# Designing a minibinder for a GNAT family N-acetyltransferase

The target is a GNAT family N-acetyltransferase from Planctomycetota.

Target sequence: MDRRPMQESDRDEVAAFIEKHWGSRVVMSRGKAYRPHEEEAFIERRDGQIVGLLTYRLDGDGIEILTLNATLEGQRIGGSLMLALMDEARRRRCSRLWLTTTNDNLRAMGFYQRLGFRMTLINVGAVDDARRIKPQIPLVGRDGIEIHDEIVLELRLEPYIDEPNECVGRSGD

Starting binder: MVINGDDDTTPKEMGELIFEELKELFKELGIKRKITREDIKKFLKSLGQEQFLDNVEKALEEDEKK

The predicted pose of the binder on its target:
């Protein structure tokens, strides 16, 4: 497994990967359009091919996850990518990670909740509103579930102070 | 618009992954002493992953057998 931060030389390949898996190089989140290949990312490769991609952006004191793809099941790709992001967030002293998903994506909701994310907000009808701008957004999604709503999931992080060669005995602040 | 991550990553596998990250952190920081339970708890708290405490502790135990 080769998990690495995206480099400038990767951006065209990442853009193509996003287009292949999302139908466009643009993803929508809370009424805004993002080009995830122009943001930050971790890439996992096997035999030179992208098998995992996590794209994200800094958002104030937190990080928004834009896309997460794992093309091979049973290989710990999603867990590995999320751990890389959590460690990056720790290094940057971010206070939270968050994302939006759609109401039909029950597998994503399970995945993120197992990693300690909590549902913090439902934007009722947000996908209906987005569909007025992008009519190509399908009405029916995963498992035959109609897609209408955005759900915000959030993981709060506590600051970690890296203390080389010190005892671990900071008061937890 | 977030696609499902790898939901096949088991708690045992998460514990192993997190333990490897903690070992790398100690290496980066030049910390030579052995990893303790308190190190694990502090690291997990910093990642928001306290639910994996037992899994990381088991990974430490397996590593010490080597």
């Amino acid at each position: 497994m080769d998990r690495r931060p995206m480099q400038e030389s990767d951006r065209d390949e990442v853009a193509a990967f996003i287009e292949k898996h999302w139908g466009s190089r643009v993803v929508m989140s809370r009424g805004k359009a993002y080009r995830p290949h122009e943001e930050e990312a971790f890439i996992e490769r096997r035999d030179g091919q992208i098998v995992g991609l996590l794209t994200y952006r800094l958002d104030g004191d937190g990080i928004e996850i834009l896309t997460l793809n794992a093309t091979l099941e049973g290989q710990r790709i999603g867990g590995s990518l999320m751990l890389a992001l959590m460690d990056e967030a720790r290094r940057r002293r971010c206070s939270r990670l968050w994302l939006t998903t759609t109401n039909d994506n029950l597998r994503a909701m399970g995945f993120y909740q197992r990693l300690g994310f909590r549902m913090t907000l439902i934007n009722v009808g947000a996908v209906d509103d987005a569909r007025r701008i992008k009519p190509q957004i399908p009405l029916v999604g995963r498992d035959g579930i109609e897609i209408h709503d955005e759900i915000v999931l959030e993981l709060r992080l506590e600051p970690y102070i890296d203390e080389p060669n010190e005892c671990v005995g900071r008061s937890g602040d | 618009m977030v696609i499902n991550g790898d939901d096949d990553t088991t708690p045992k596998e998460m514990g192993e992954l997190i333990f490897e990250e903690l070992k790398e952190l100690f290496k980066e920081l030049g910390i030579k002493r052995k990893i303790t339970r308190e190190d694990i708890k502090k690291f997990l708290k910093s990642l928001g992953q306290e639910q994996f405490l037992d899994n990381v502790e088991k990974a430490l135990e397996e590593d010490e057998k080597k």

All structures and effects here are computed predictions, not measurements.

1. L25F, in the binder's first helix, leaves predicted binding essentially unchanged. Leucine only grazes target R90 and R91, while phenylalanine packs against R90 and Y160. The added contact brings no clear gain, so the starting binder remains the template, the best design so far.

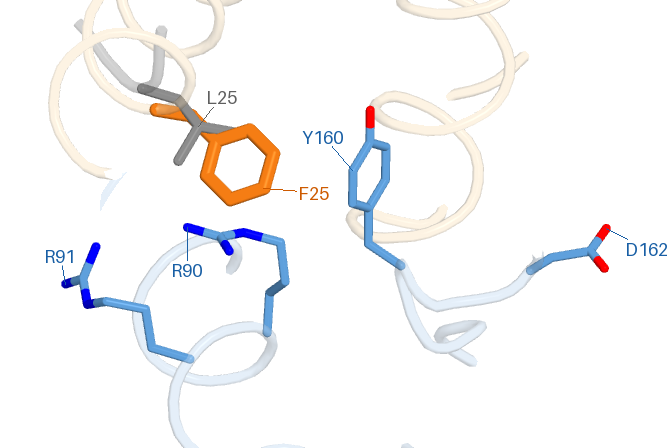
L25F near target R90, R91 and Y160, with the old side chain gray, the new one orange and target residues blue. Here and below, any dashes link polar atoms that lie close in one sampled model; a bond that most other predictions lack is treated as absent in the text.

2. V2A, in the binder's N-terminal loop, is predicted to be harmless. Valine packs against target L99 and Y112 and makes a backbone hydrogen bond to N105, whereas alanine only brushes the surface. Those contacts appear dispensable, but the template stays.

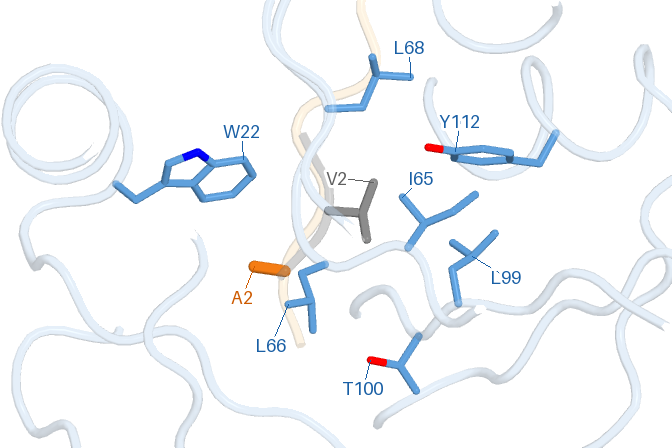
V2A among target W22, L99 and Y112.

3. Q49N is predicted to impair binding severely. In the loop after the binder's second helix, glutamine lies against target M86 and L115 and hydrogen-bonds to the L115 backbone. Asparagine, one carbon shorter, may not reach, though the variant has no reliable pose to confirm this.

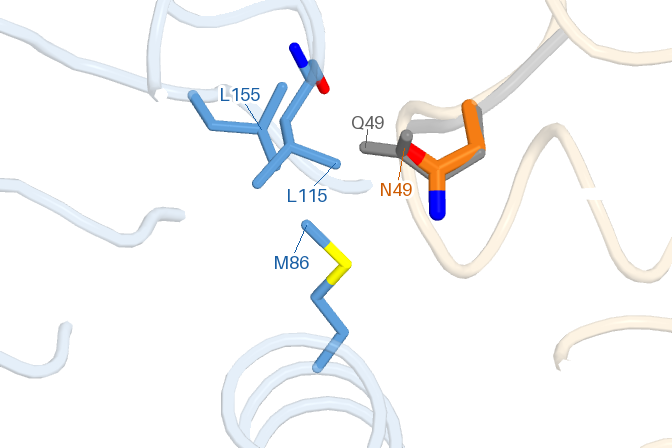
Q49N beside target M86 and L115.

4. With E16Y, predicted affinity decreases. The first-helix glutamate forms a salt bridge with target R76, while tyrosine finds no lasting contact. Losing that charge pair is the likely cost.

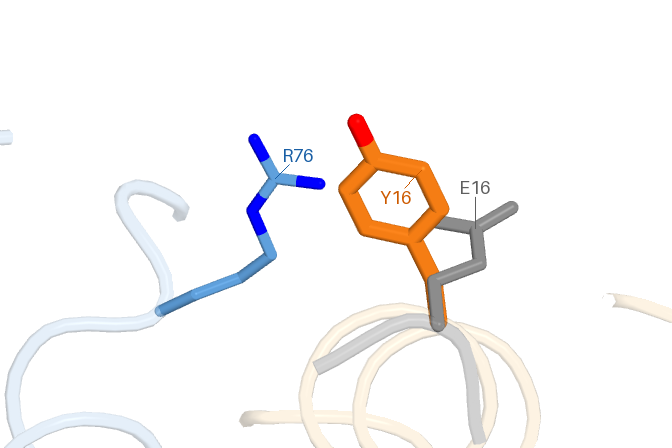
E16Y beside target R76.

5. E21F is predicted to improve binding. This first-helix glutamate pairs with target R3 and touches L83, but also sits near the negative D87. Phenylalanine packs against all of these and A84, while binder M14 and L17 gain contact with target L83. Removing repulsion and covering a hydrophobic patch probably outweigh the lost salt bridge. This design becomes the template.

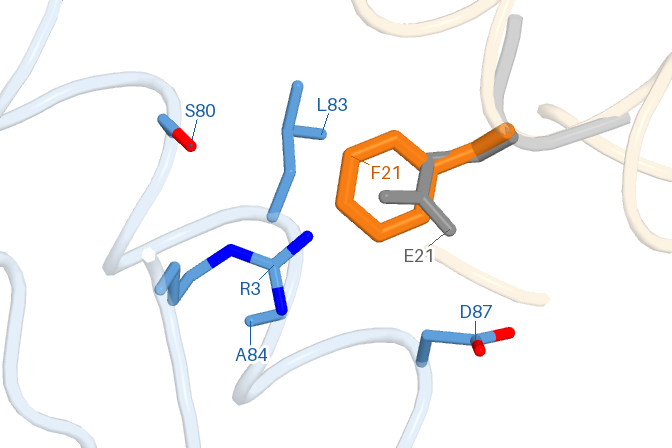
E21F against target R3, L83, A84 and D87.

6. I18L/F21E/Q51K/K58E is predicted to bind far worse, with no dependable pose. It returns a negative charge to the position beside target D87 and alters binder I18, which packs on target L83, and Q51, which bonds to the target R114 backbone. Binder K58 had no steady contact. Undoing the previous gain probably contributes.

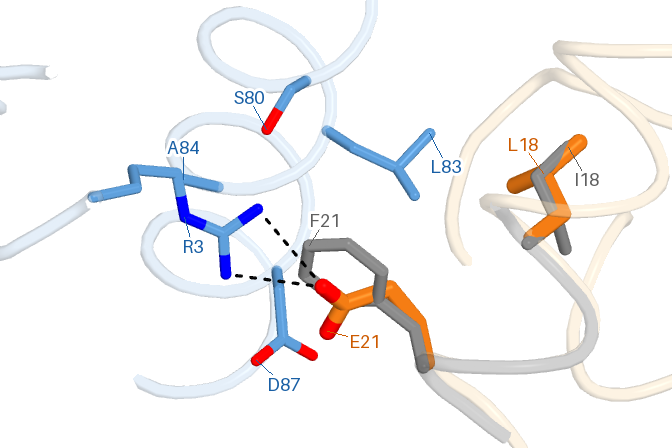
F21E and I18L near target L83, A84 and D87.

7. V2Q/N4V/G5D/L25Y reduces predicted binding. Binder Q2 gains contact with target W22 and L68, D5 meets target R107, and Y25 adds target Y160. However, position 4 loses its backbone hydrogen bond with target A70. That loss may matter, but no substitution is isolated.

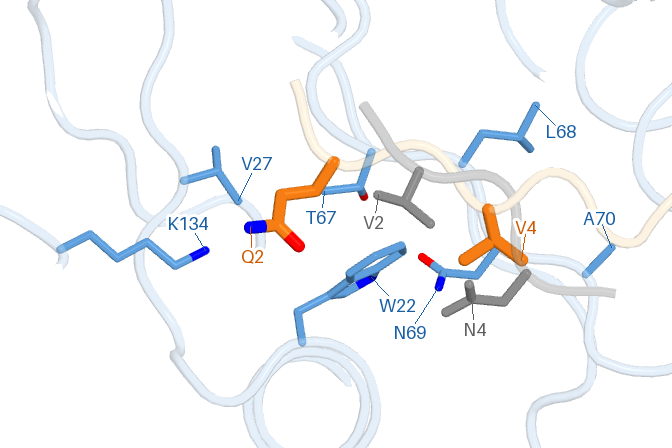
V2Q and N4V near target W22, L68 and A70, with the old binder laid onto the new pose.

8. K45W, in the second helix, is predicted to be harmful. Both side chains pack against target E158, but only lysine forms a salt bridge with it, suggesting that charge matters more than bulk here.

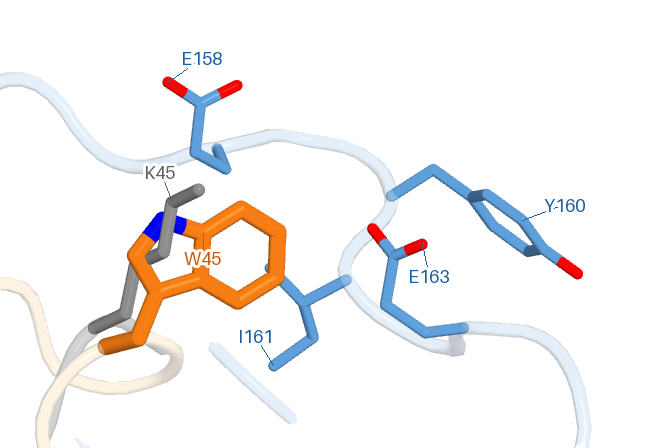
K45W beside target E158 and Y160.

9. For D6N/L17F/L29Y/L47R, predicted affinity drops sharply, and the binder cannot be placed reliably. In the template, D6 and L29 make little or no contact, L17 rests on target R76, S80 and L83, and L47 on target M86, D87 and R90. Enlarging L17 or charging L47 could disrupt that packing.

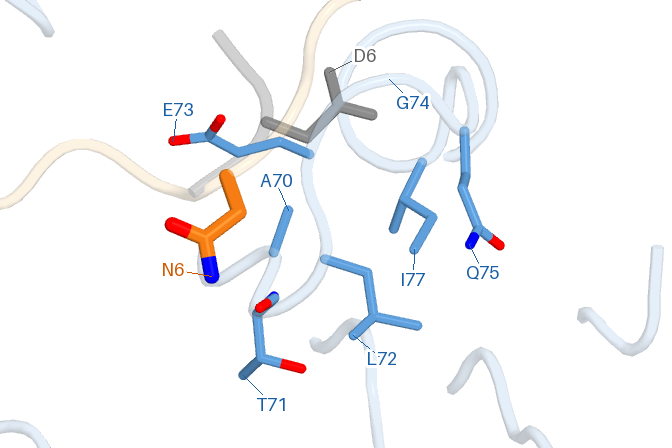
D6N near target A70, E73 and G74, with the variant laid onto the earlier design's pose.

10. E28Q/L47E/G48E/F52L is predicted to be very harmful and gives no trustworthy pose. It removes the charge that pairs with target R91, shrinks the side chain on target L115, and puts acids where the template meets target D87 and L155. Any of these could contribute.

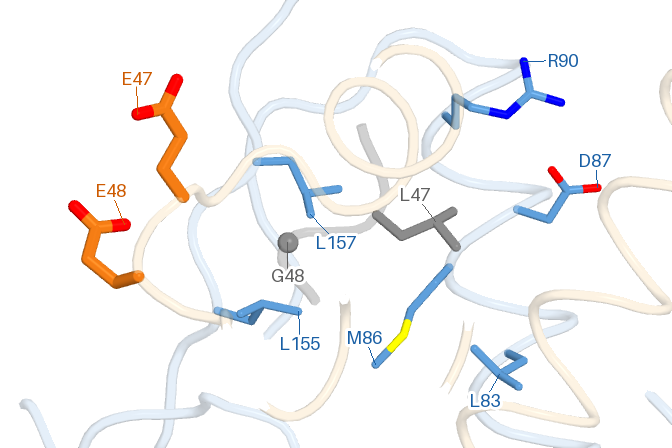
L47E and G48E near target M86, D87, R90 and L155, with the variant laid onto the earlier design's pose.

11. Predicted binding is greatly reduced by M1R/I3D/M14Y/Q49R, and the pose is uncertain. Charges replace hydrophobic side chains that cover target W22, L68 and F111. The other substitutions enlarge residues facing target L83, M86 and L115. A poor match to these nonpolar surfaces is plausible.

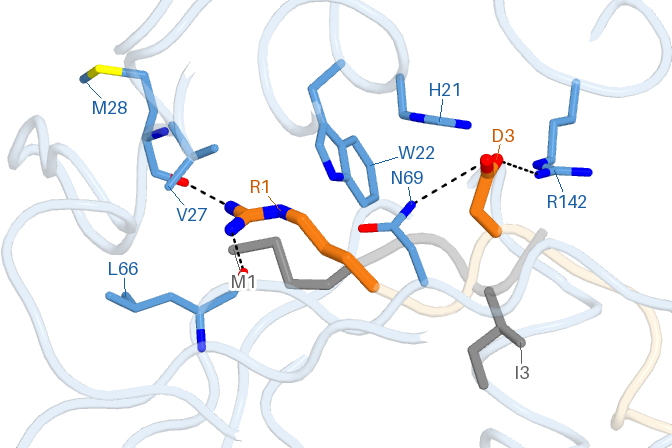
M1R and I3D near target W22, V27, M28 and L66.

12. I3Y/D6M/S46F/F52N is predicted to bind much worse. Binder Y3 adds packing on target A108 and Y112, M6 lies against target E73, and F46 reaches target E158. But N52 gives up the contact with target L115, binder L17 and F21 lose some packing, and the salt bridge to target R91 disappears. Bulkier residues may be shifting the helices.

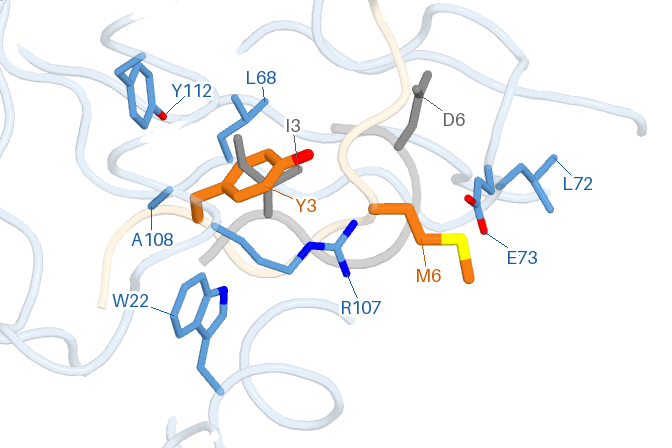
I3Y and D6M near target L68, E73, A108 and Y112.

13. With V2A/N4D/L25F/L29K, predicted affinity increases, and all four substitutions enter the template. Binder D4 keeps the backbone bond with target A70, adds one with L68 and packs on W22. Binder F25 adds target Y160, and K29, at a previously unengaged position, pairs with target D162. Binder K42 also gains contacts with target Y160, I161 and E163. V2A and L25F were each neutral on the starting binder, which hints at N4D, L29K or a joint effect.

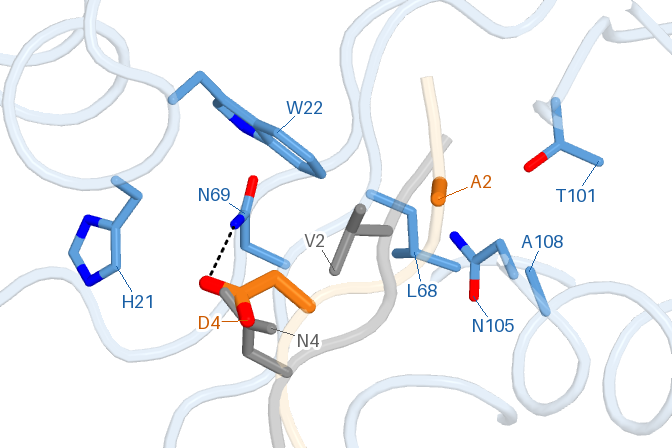
V2A and N4D near target W22, L68 and N105.

14. M1L/E13A/L17A/F21W is predicted to impair binding greatly. Position 1 loses its packing on target V27, M28 and L66, A13 cannot form the salt bridge with target R76, and A17 scarcely reaches target L83. Tryptophan keeps phenylalanine's contacts and adds target R3, so the other substitutions are likelier causes.

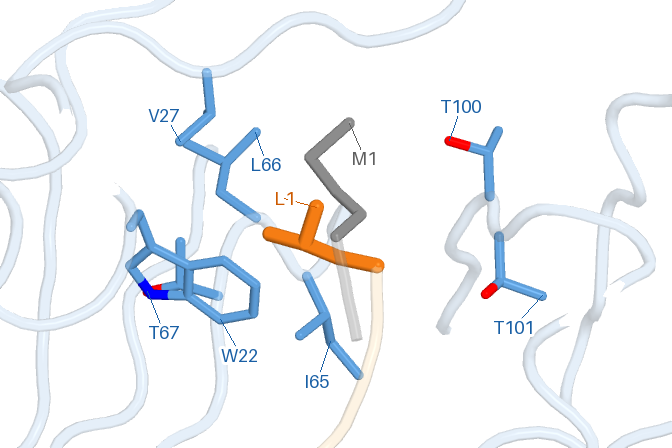
M1L near target W22, V27 and L66.

15. S46W lowers predicted affinity substantially. The second-helix serine sits against target R90 and Y160. Tryptophan keeps both, hydrogen-bonds to D87 and reaches P164, yet binder F25 loses its packing on target R90 and Y160, and binder F21 leaves target D87. The large ring probably crowds out its neighbors.

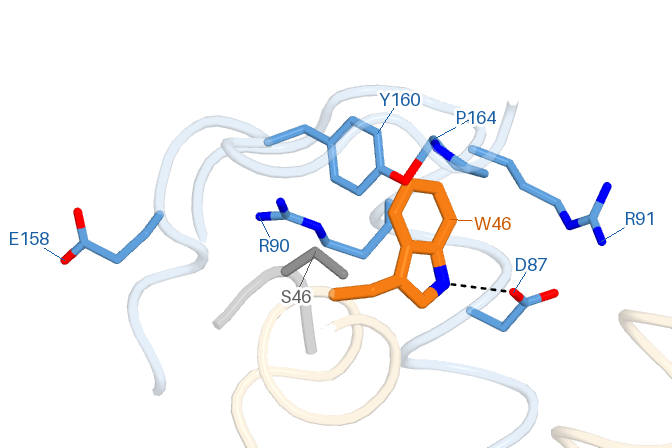
S46W among target D87, R90, Y160 and P164.

16. E13A/L17E/K27I/F43L is predicted to bind worse. The salt bridge with target R76 moves from binder position 13 to 17, and E17 hydrogen-bonds to target S80. Meanwhile, binder positions 14 and 17 lose target L83, and L43 no longer packs on target R90. Position 27 has no steady contact either way. The new polar contacts apparently cannot replace the packing.

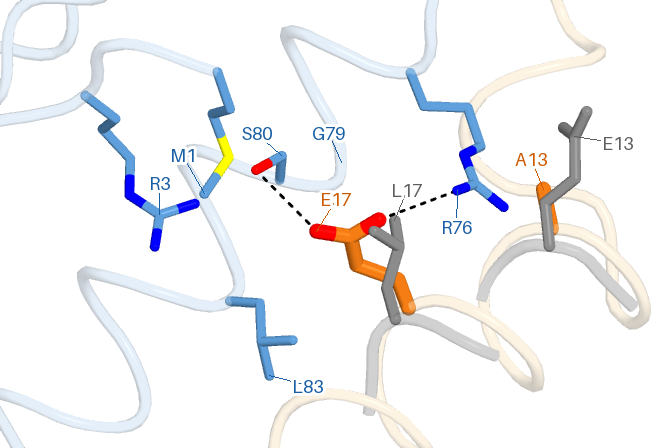
L17E and E13A near target R76, S80 and L83.

17. F21N reduces predicted binding. Asparagine still touches target L83 but loses A84 and D87. Since it is uncharged, the earlier gain from phenylalanine probably reflects the ring's packing as well as any relief of repulsion.

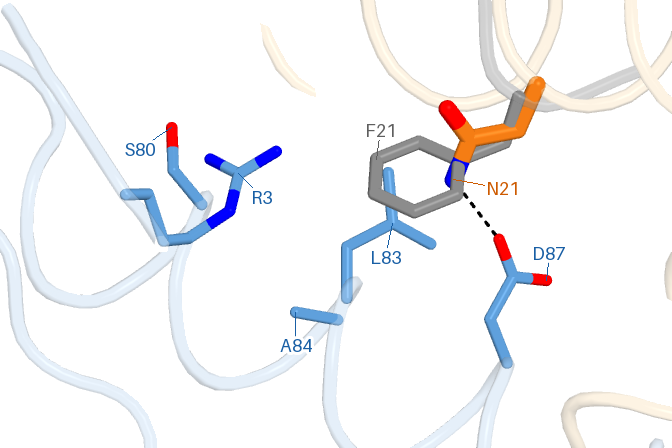
F21N beside target L83, A84 and D87.

18. A2S/D8E/F25Y/F52Y is predicted to be strongly harmful. Binder S2 gains a backbone bond with target L68, while E8 has no stable partner. Binder Y25 trades target Y160 for P164, and Y52 swaps packing on target L115 for a bond to the R114 backbone. The salt bridge from binder K29 also goes, as do K42's contacts with target Y160 and I161. The added hydroxyls may suit these sites poorly, though their effects are not separated.

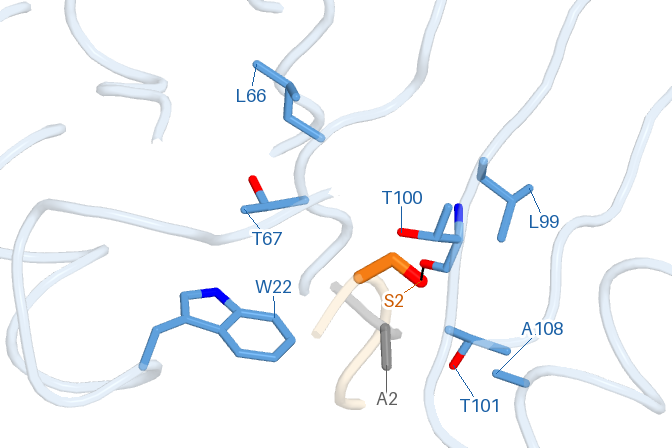
A2S near target W22, L66 and T100.

The best overall is design 13, which carries V2A/N4D/E21F/L25F/L29K. It has a confidently modelled interface and is predicted to bind far better than the starting binder.

Final binder: MAIDGDDDTTPKEMGELIFEFLKEFFKEKGIKRKITREDIKKFLKSLGQEQFLDNVEKALEEDEKK

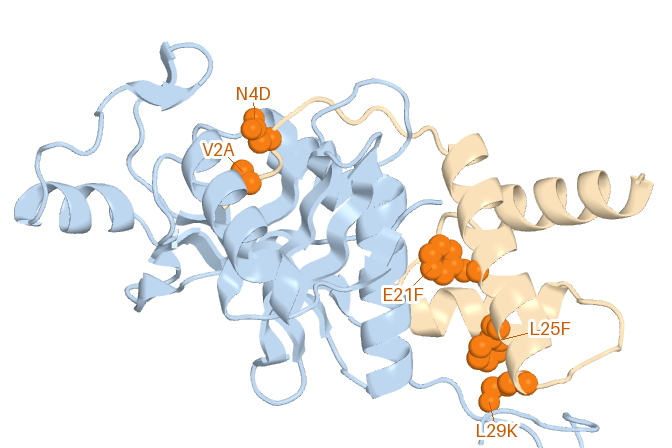
The final complex, with the target pale blue, the binder pale orange and side chains that differ from the start as orange spheres.

The predictions favor a hydrophobic center over target L83, A84, M86 and L115, supplied by binder M14, L17, I18, F21, L47 and F52. The clearest evidence is at position 21, where phenylalanine outperforms glutamate and asparagine. Nearby, binder Q49 seems to need its length to bond to the target backbone. Binder F25 and F43 pack on target R90, where a small S46 appears to leave them room.

Around that center, the predictions favor complementary charges, especially binder E16 opposite target R76 and binder K45 opposite target E158. Binder E13, E28, K29 and K42 also form salt bridges, though none is tested alone. In the N-terminal loop, M1 and I3 cover nonpolar surface and D4 pairs with the target backbone, while position 2 tolerates alanine.

The predictions argue against trading the salt bridges at 16 and 45 for aromatic rings, putting tryptophan at 46 or shortening Q49. Charges at hydrophobic positions 3, 17 and 47 also look unfavorable, although that evidence comes only from combined substitutions.